Mutation series on a minibinder against the mannose PTS EIIB domain

The target is the PTS EIIB type-4 domain of the PTS system mannose-specific EIIAB component from Escherichia coli O157:H7.

Target sequence: GPNDYMVIGLARIDDRLIHGQVATRWTKETNVSRIIVVSDEVAADTVRKTLLTQVAPPGVTAHVVDVAKMIRVYNNPKYAGERVMLLFTNPTDVERLVEGGVKITSVNVGGMAFRQGKTQVNNAVSVDEKDIEAFKKLNARGIELEVRKVSTDPKLKMMDLISK

Starting binder sequence: NEEIKKRIREANSPEFFEFLKKLLEEMKKENGPDEEDEGGFSKWDDPGNPYFKKFSKKLKEYLDSQ

Backbone model:
Amino acid sequence: GPNDYMVIGLARIDDRLIHGQVATRWTKETNVSRIIVVSDEVAADTVRKTLLTQVAPPGVTAHVVDVAKMIRVYNNPKYAGERVMLLFTNPTDVERLVEGGVKITSVNVGGMAFRQGKTQVNNAVSVDEKDIEAFKKLNARGIELEVRKVSTDPKLKMMDLISK
Amino acid sequence: NEEIKKRIREANSPEFFEFLKKLLEEMKKENGPDEEDEGGFSKWDDPGNPYFKKFSKKLKEYLDSQ
């Protein structure tokens, strides 16, 4: 039935992960009980992982897991019906999670910092060819890809920003 | 405590990260390995868990000392 799995209240790409009032506002807007950072890189970094558990908004428990672990947690009936936020640093990890059977219908792109080798497509989002490939795969699956820093911003379509 | 969380996010020095590495090593020695199951979250993530509380307390003490 509809409560056999976690309820994904938000799937967001924000390479700053849990930061400032942005995280607090999104958790309130989506009414989640958990923020789950899904990243192989961050999960392997014990210091960074532990710090992230300490900075969750009030009333929310933070976790850091790799993609494989998230697939297992999603399928664990212990967490069925729980409403969660997923945080990613990049669209490749989102695509890996979706390919593993985790049902995501919409992805919010909140921030992807400029770095050498990336192209800036607006004031908050920079991408490389790997990012573009992942976004195209997600779009081909019918997943909404929308750009907003905060919930009150107008949605921009991610595919419009990279179709040029 | 929201002030402590802000200070954690703003702490970004090599000295702070060295402190964290040492604290994590000490906590691992005292508590043994994290007993994660394959499909469950770590008990150490839970704010009600003694490990979480002890880590938070030591982190706050460090930040208060500068």

However plausible they look, all structures and binding effects here are computed predictions, not measurements.

Step 1. F16W vs. the starting design: predicted to bind more strongly. Position 16, in binder helix 2, rests against target L51 with either ring, and binder L59 now reaches target Q54. The larger indole may cover the leucine more fully, though its partner is unchanged. This variant becomes the working design.

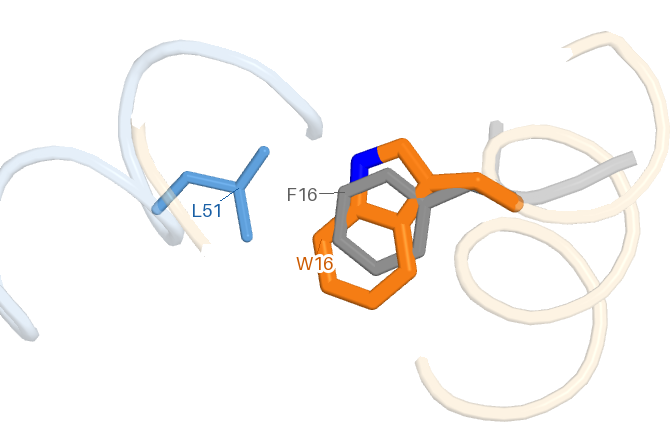
F16W beside target L51, with the old side chain in gray, the new one in orange and the target in blue. The close-ups each come from a single predicted structure, whose polar contacts are dashed; the text follows the consensus of the predictions, so the two can differ.

Step 2. Note on R9Q+W16F+D45E+F55V: improves predicted affinity. In binder helix 1, Q9 keeps target V55 and adds a hydrogen bond to the target's I18 backbone. In the binder loop, E45 retains the hydrogen bond to target H63 and, one methylene longer than aspartate, also reaches target T53 and bonds to the V64 backbone. The restored F16 still meets target L51, while binder V55 in helix 3 keeps target Q54 but gives up T50. The added hydrogen bonds may explain the gain, but no mutation is isolated. All four are carried forward.

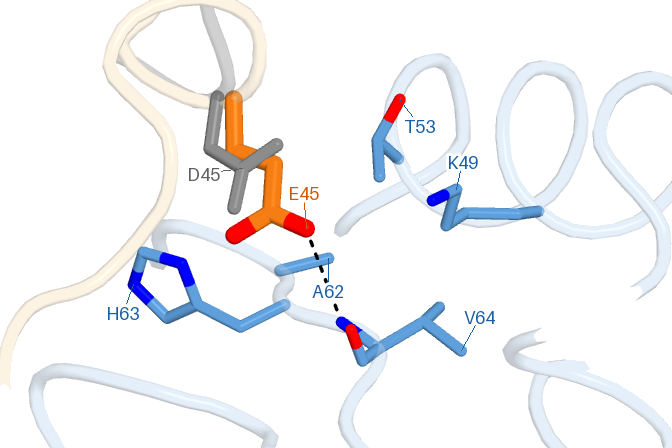
D45E with target K49, T53, A62, H63 and V64.

Step 3. Next to the working design, the I8L+K21E variant is predicted to bind about equally well. L8 in helix 1 spans target L51 and V55, where isoleucine meets only V55, and E21 in helix 2 settles against target V47. Binder L20 loses target L51, however, so the nonpolar packing may simply be redistributed. Neither mutation is kept.

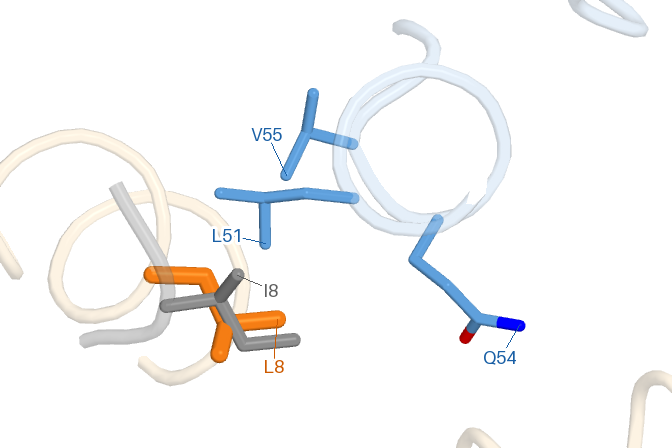
I8L with target L51, Q54 and V55.

Step 4. I8L+G39D vs. the working design: about equivalent in predicted binding. Binder L8 again gains target L51 as binder L20 loses it. In the loop, D39 preserves glycine's backbone hydrogen bond to target N76 and adds a salt bridge to target R72. The charges match, but the cost of removing water from them may offset their attraction. The working design stands.

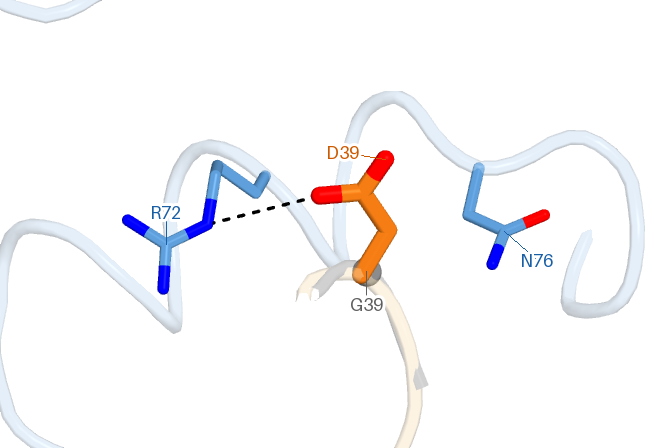
G39D with target R72 and N76.

Step 5. Note on K5L+L24H+G40E+F41L: greatly weakens predicted affinity. Binder loop residue F41 fills a largely nonpolar target pocket formed by M6, R34, I36, H63, V65, V73 and Y79; leucine falls short of M6, I36 and V65. In helix 1, L5 loses lysine's hydrogen bond to the target's A56 backbone, and in helix 2 the more polar H24 loses target V47 and T50. E40 gains a salt bridge to target K78. The underfilled pocket is a likely cause, though any of the four mutations could contribute. The set is dropped.

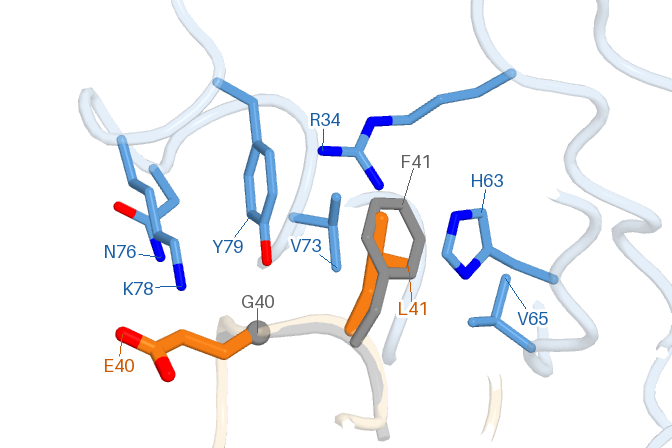
F41L and G40E with target R34, H63, V65, V73, N76, K78 and Y79.

Step 6. Next to the working design, the L20Y+F41L variant is predicted to bind worse. Y20 in helix 2 keeps target V47 and L51 and adds a hydrogen bond to target T50. L41 retains only H63, V73 and Y79 of the target pocket, and binder E38, G39 and G40 lose their backbone hydrogen bonds to target R72, N76 and K69. This suggests that the phenyl ring helps seat the loop, although the tyrosine may share the blame. Neither is kept.

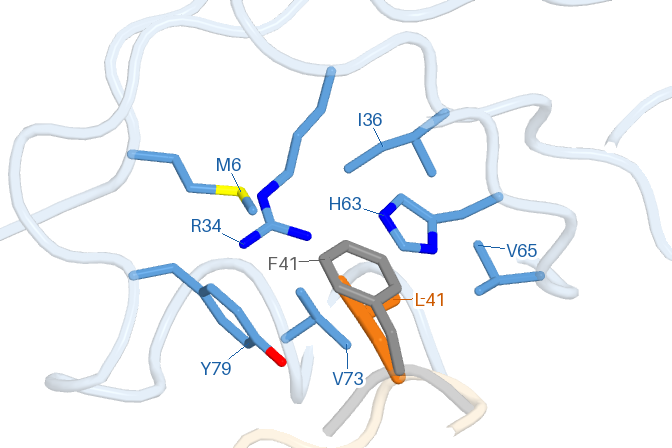
F41L with target M6, R34, I36, H63, V65, V73 and Y79.

Step 7. P47L+S56Y vs. the working design: weaker in the prediction. Binder loop residue P47 lies against target T61, which leucine only grazes. In helix 3, Y56 gives up serine's hydrogen bond to target Q54 and hardly reaches that residue. Binder E45 also loses its bond to the target's V64 backbone. Proline's rigidity, serine's compact hydroxyl or both may matter, and both residues stay.

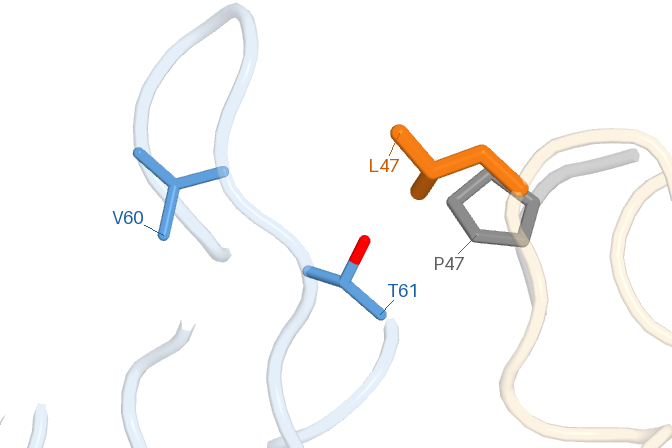
P47L with target V60 and T61.

Step 8. Note on L20Y+K21W+G40W+E45T: sharply lowers predicted affinity. The aromatics all find new partners on the target: T50 for binder Y20, T46 for W21 and K78 for W40. Yet binder L24 comes away from target T46 and V47, and the short T45 keeps the hydrogen bond to target H63 but not the one to V64. Added bulk may push helix 2 out of position, though the loop mutations cannot be separated from that effect. None is carried forward.

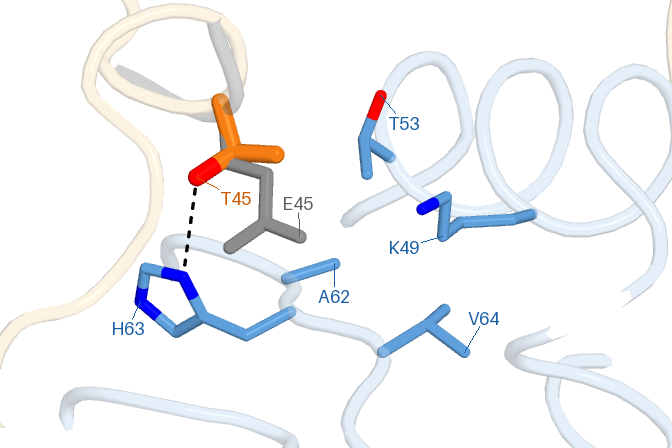
E45T with target K49, T53, A62, H63 and V64.

Step 9. Next to the working design, the I4F+Q9R+E45D+S56R variant is predicted to bind slightly worse. F4 in helix 1, like isoleucine, has no lasting target contact. R9 loses the hydrogen bond to target I18, and D45 holds target H63 but no longer reaches T53 or V64. R56 still bonds to target Q54, now to its backbone as well. Undoing contacts made in step 2 plausibly explains the small decline. The working design is unchanged.

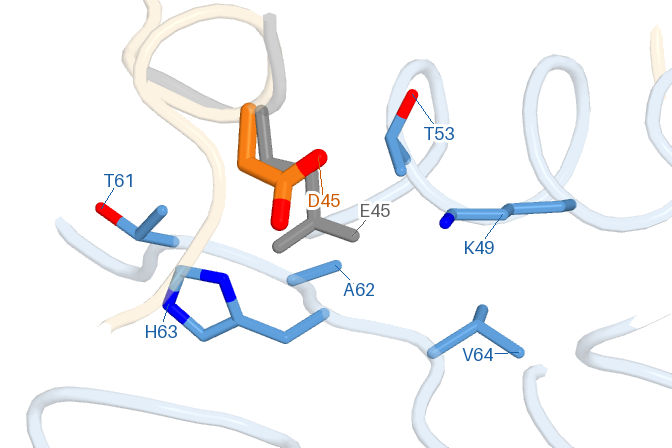
E45D with target K49, T53, T61, A62, H63 and V64.

Step 10. K21E vs. the working design: roughly equivalent in computed binding. Lysine and glutamate alike only brush target V47 from helix 2, so the charge here appears to matter little. A new salt bridge between binder E36 and target K49 brings no evident benefit. K21 stays.

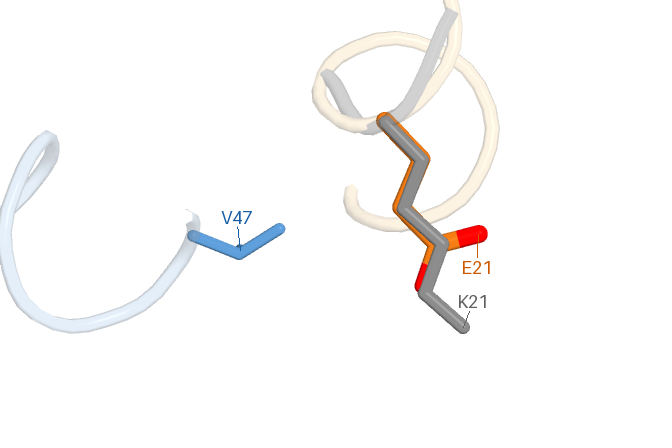
K21E with target V47.

Step 11. Note on E2D+Q9R+A11I+E45D: slightly weakens predicted affinity. D2 in helix 1 still touches target P58, and loop position 11 has no steady partner before or after. R9 moves its hydrogen bond from the target backbone at I18 to that at V55, while D45 again loses target T53 and V64. Step 9 shares Q9R+E45D and a similar decline, which points to that pair without proving it. The set is left out.

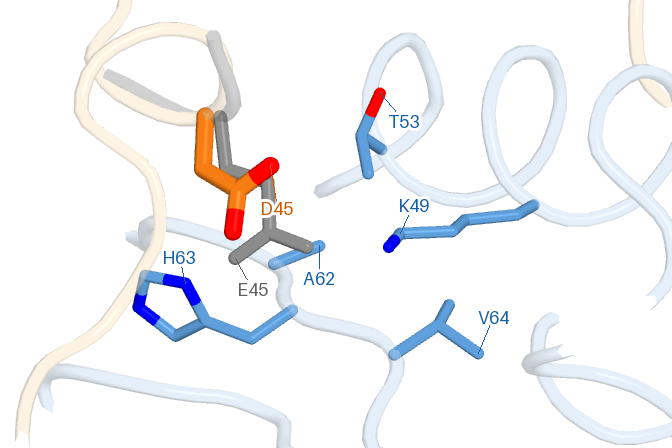
E45D with target K49, T53, A62, H63 and V64.

Step 12. Next to the working design, the Q9R+G39D variant is expected to bind about equally well. Binder R9 bonds to the backbone of target V55 in place of I18, and D39 again pairs with target R72. With E45 present, arginine at position 9 seems to cost little, unless the salt bridge masks a loss. Neither mutation is adopted.

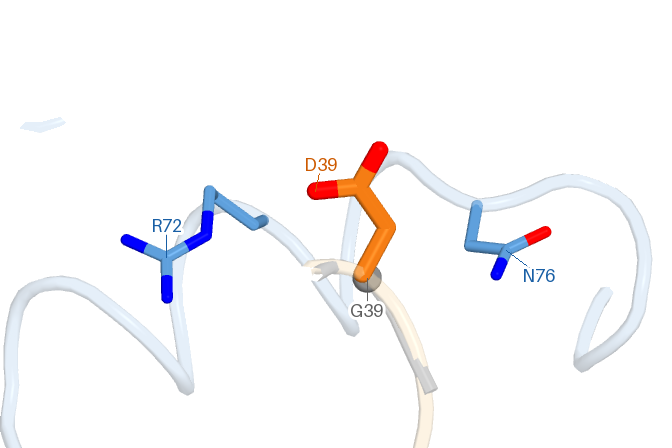
G39D with target R72 and N76.

Step 13. K5A+E36Y+E38Q+F41L vs. the working design: weaker predicted binding. The short A5 keeps target V55 but loses A56. In the loop, Y36 exchanges a salt bridge with target K69 for a hydrogen bond to target R72, and Q38 preserves the backbone bond to that arginine. L41 once more misses target M6, I36 and V65. A third decline with F41L strengthens the case for the ring, though other mutations accompany it each time. All four are dropped.

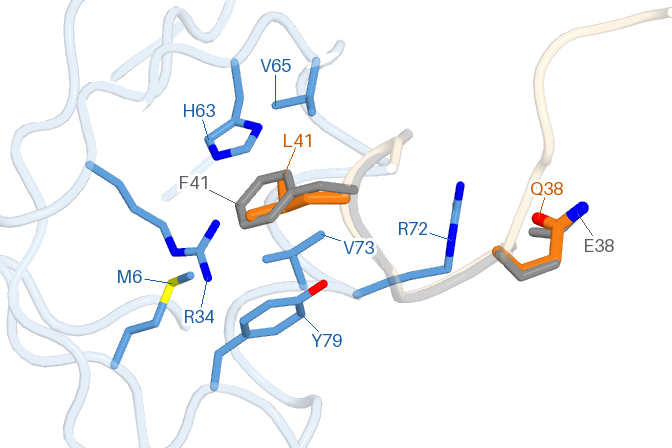
F41L and E38Q with target M6, R34, H63, V65, R72, V73 and Y79.

Step 14. Note on N1D: leaves predicted affinity essentially as is. Neither residue at the binder's N terminus makes a stable target contact. Binder Q9 picks up target H19 and a hydrogen bond to the target's G20 backbone, with no apparent effect. N1 stays.

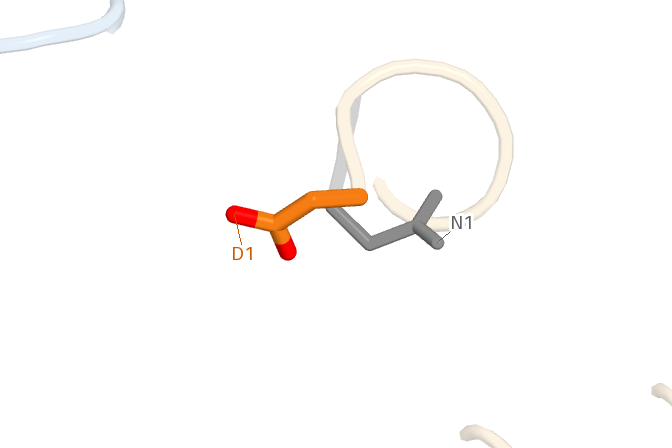
N1D, with no target residue near enough to draw.

Step 15. Next to the working design, the E25D+G39D+E45D+S65K variant is predicted to bind about as well. Binder positions 25 and 65, in helices 2 and 3, have no steady target partner. D39 gains the salt bridge to target R72, while D45 gives up target T53 and V64. These effects may cancel, or each may be small. Nothing is carried forward.

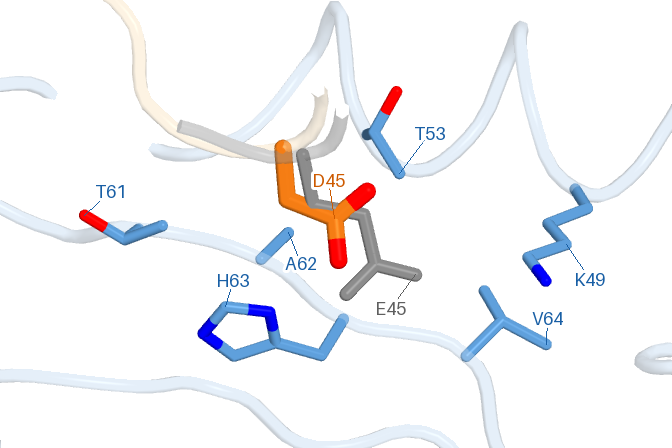
E45D with target K49, T53, T61, A62, H63 and V64.

Step 16. I4F+I8L vs. the working design: slightly stronger in the prediction. In helix 1, F4 just brushes target Q54, and L8 adds target L51 to its contact with V55. Unlike in steps 3 and 4, binder L20 keeps its own hold on target L51, and binder F17 now meets target V47. Fuller coverage of this nonpolar patch may explain the edge. Neither mutation comes with a gain in its earlier combinations, so the credit goes to the pair. Both enter the working design.

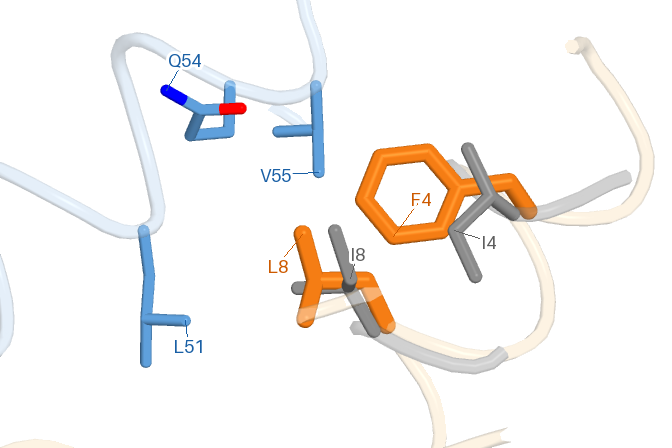
I8L and I4F with target L51, Q54 and V55.

Step 17. Note on L20I+E38D+G40D+E45H: leaves predicted affinity about where it is. I20 covers target V47 and L51 as leucine does. In the loop, D38 and D40 form salt bridges to target R72 and K78, respectively, and D40 bonds to target Y79. H45 keeps target T53 and H63 and touches V64 without the backbone hydrogen bond. Binder F17 loses target V47 and binder F41 its backbone bond to target Y79, so gains and losses may balance. The set is not kept.

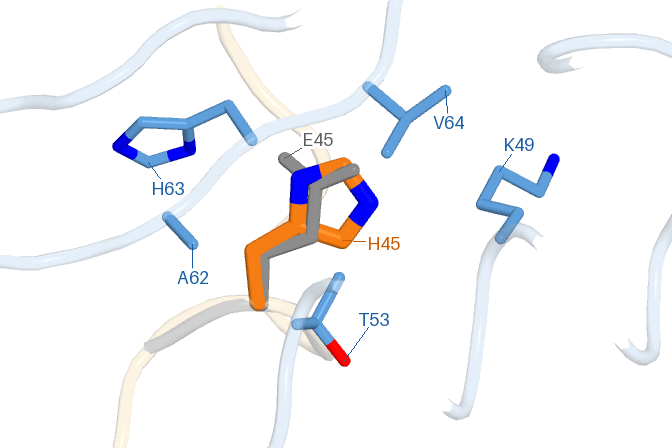
E45H with target K49, T53, A62, H63 and V64.

Step 18. Next to the working design, the Q9M+E25D+E45D+S65K variant is modelled as binding about equally well. M9 lies against target H19 and V55, replacing glutamine's hydrogen bond to target I18 with packing. D45 keeps only target H63, and D25 and K65 again lack steady partners. The contacts do not clearly explain why the lost hydrogen bonds cost so little. The working design stands.

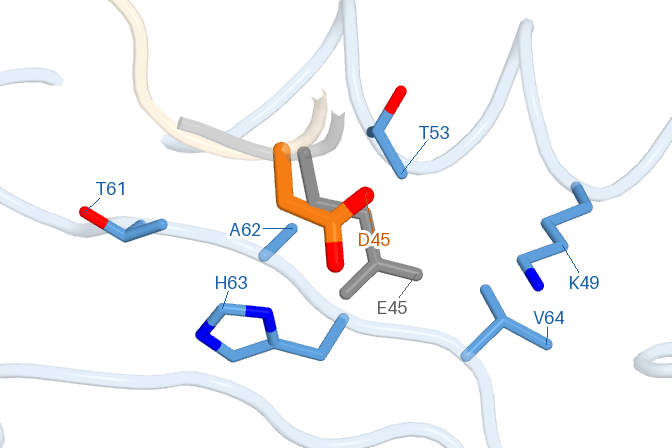
E45D with target K49, T53, T61, A62, H63 and V64.

The best design overall is that of step 16, which differs from the start by I4F+I8L+R9Q+D45E+F55V. It is predicted to bind far better than the start, with a confidently modelled interface.

Final sequence: NEEFKKRLQEANSPEFFEFLKKLLEEMKKENGPDEEDEGGFSKWEDPGNPYFKKVSKKLKEYLDSQ

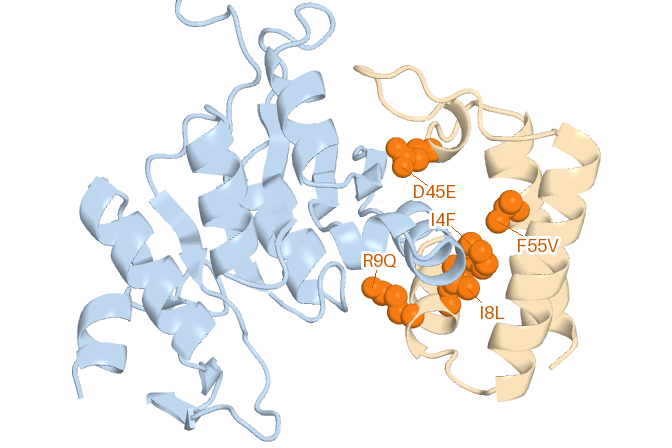
The whole final complex, with the target in pale blue, the binder in pale orange and side chains that differ from the start as orange spheres.

The predictions favor a binder with phenylalanine at loop position 41, reaching M6, I36 and V65 in the target pocket, while the backbone of binder residues 38 to 40 bonds to target R72, N76 and K69. They also favor nonpolar side chains over target V47, L51 and V55, supplied by binder L8 (introduced together with F4), F16, F17, L20 and L24. Tryptophan at 16 helps in the starting design, and isoleucine at 20 appears tolerated.

Around this packing, the favored design places hydrogen-bonding side chains: binder K5 to target A56, Q9 to target I18, E45 to target H63 and V64, and S56 to target Q54. Positions 9 and 45 allow some latitude, since arginine or methionine at 9 and aspartate or histidine at 45 all occur in variants with unchanged predicted binding.

The predictions argue most consistently against F41L. They also caution against tyrosine at 20, replacing K5, and the pairs P47L+S56Y and, mildly, Q9R+E45D, although all of this evidence comes from combined mutations. Extra salt bridges to target R72 or K78, and mutations at binder positions 1, 25 and 65, bring no evident predicted gain.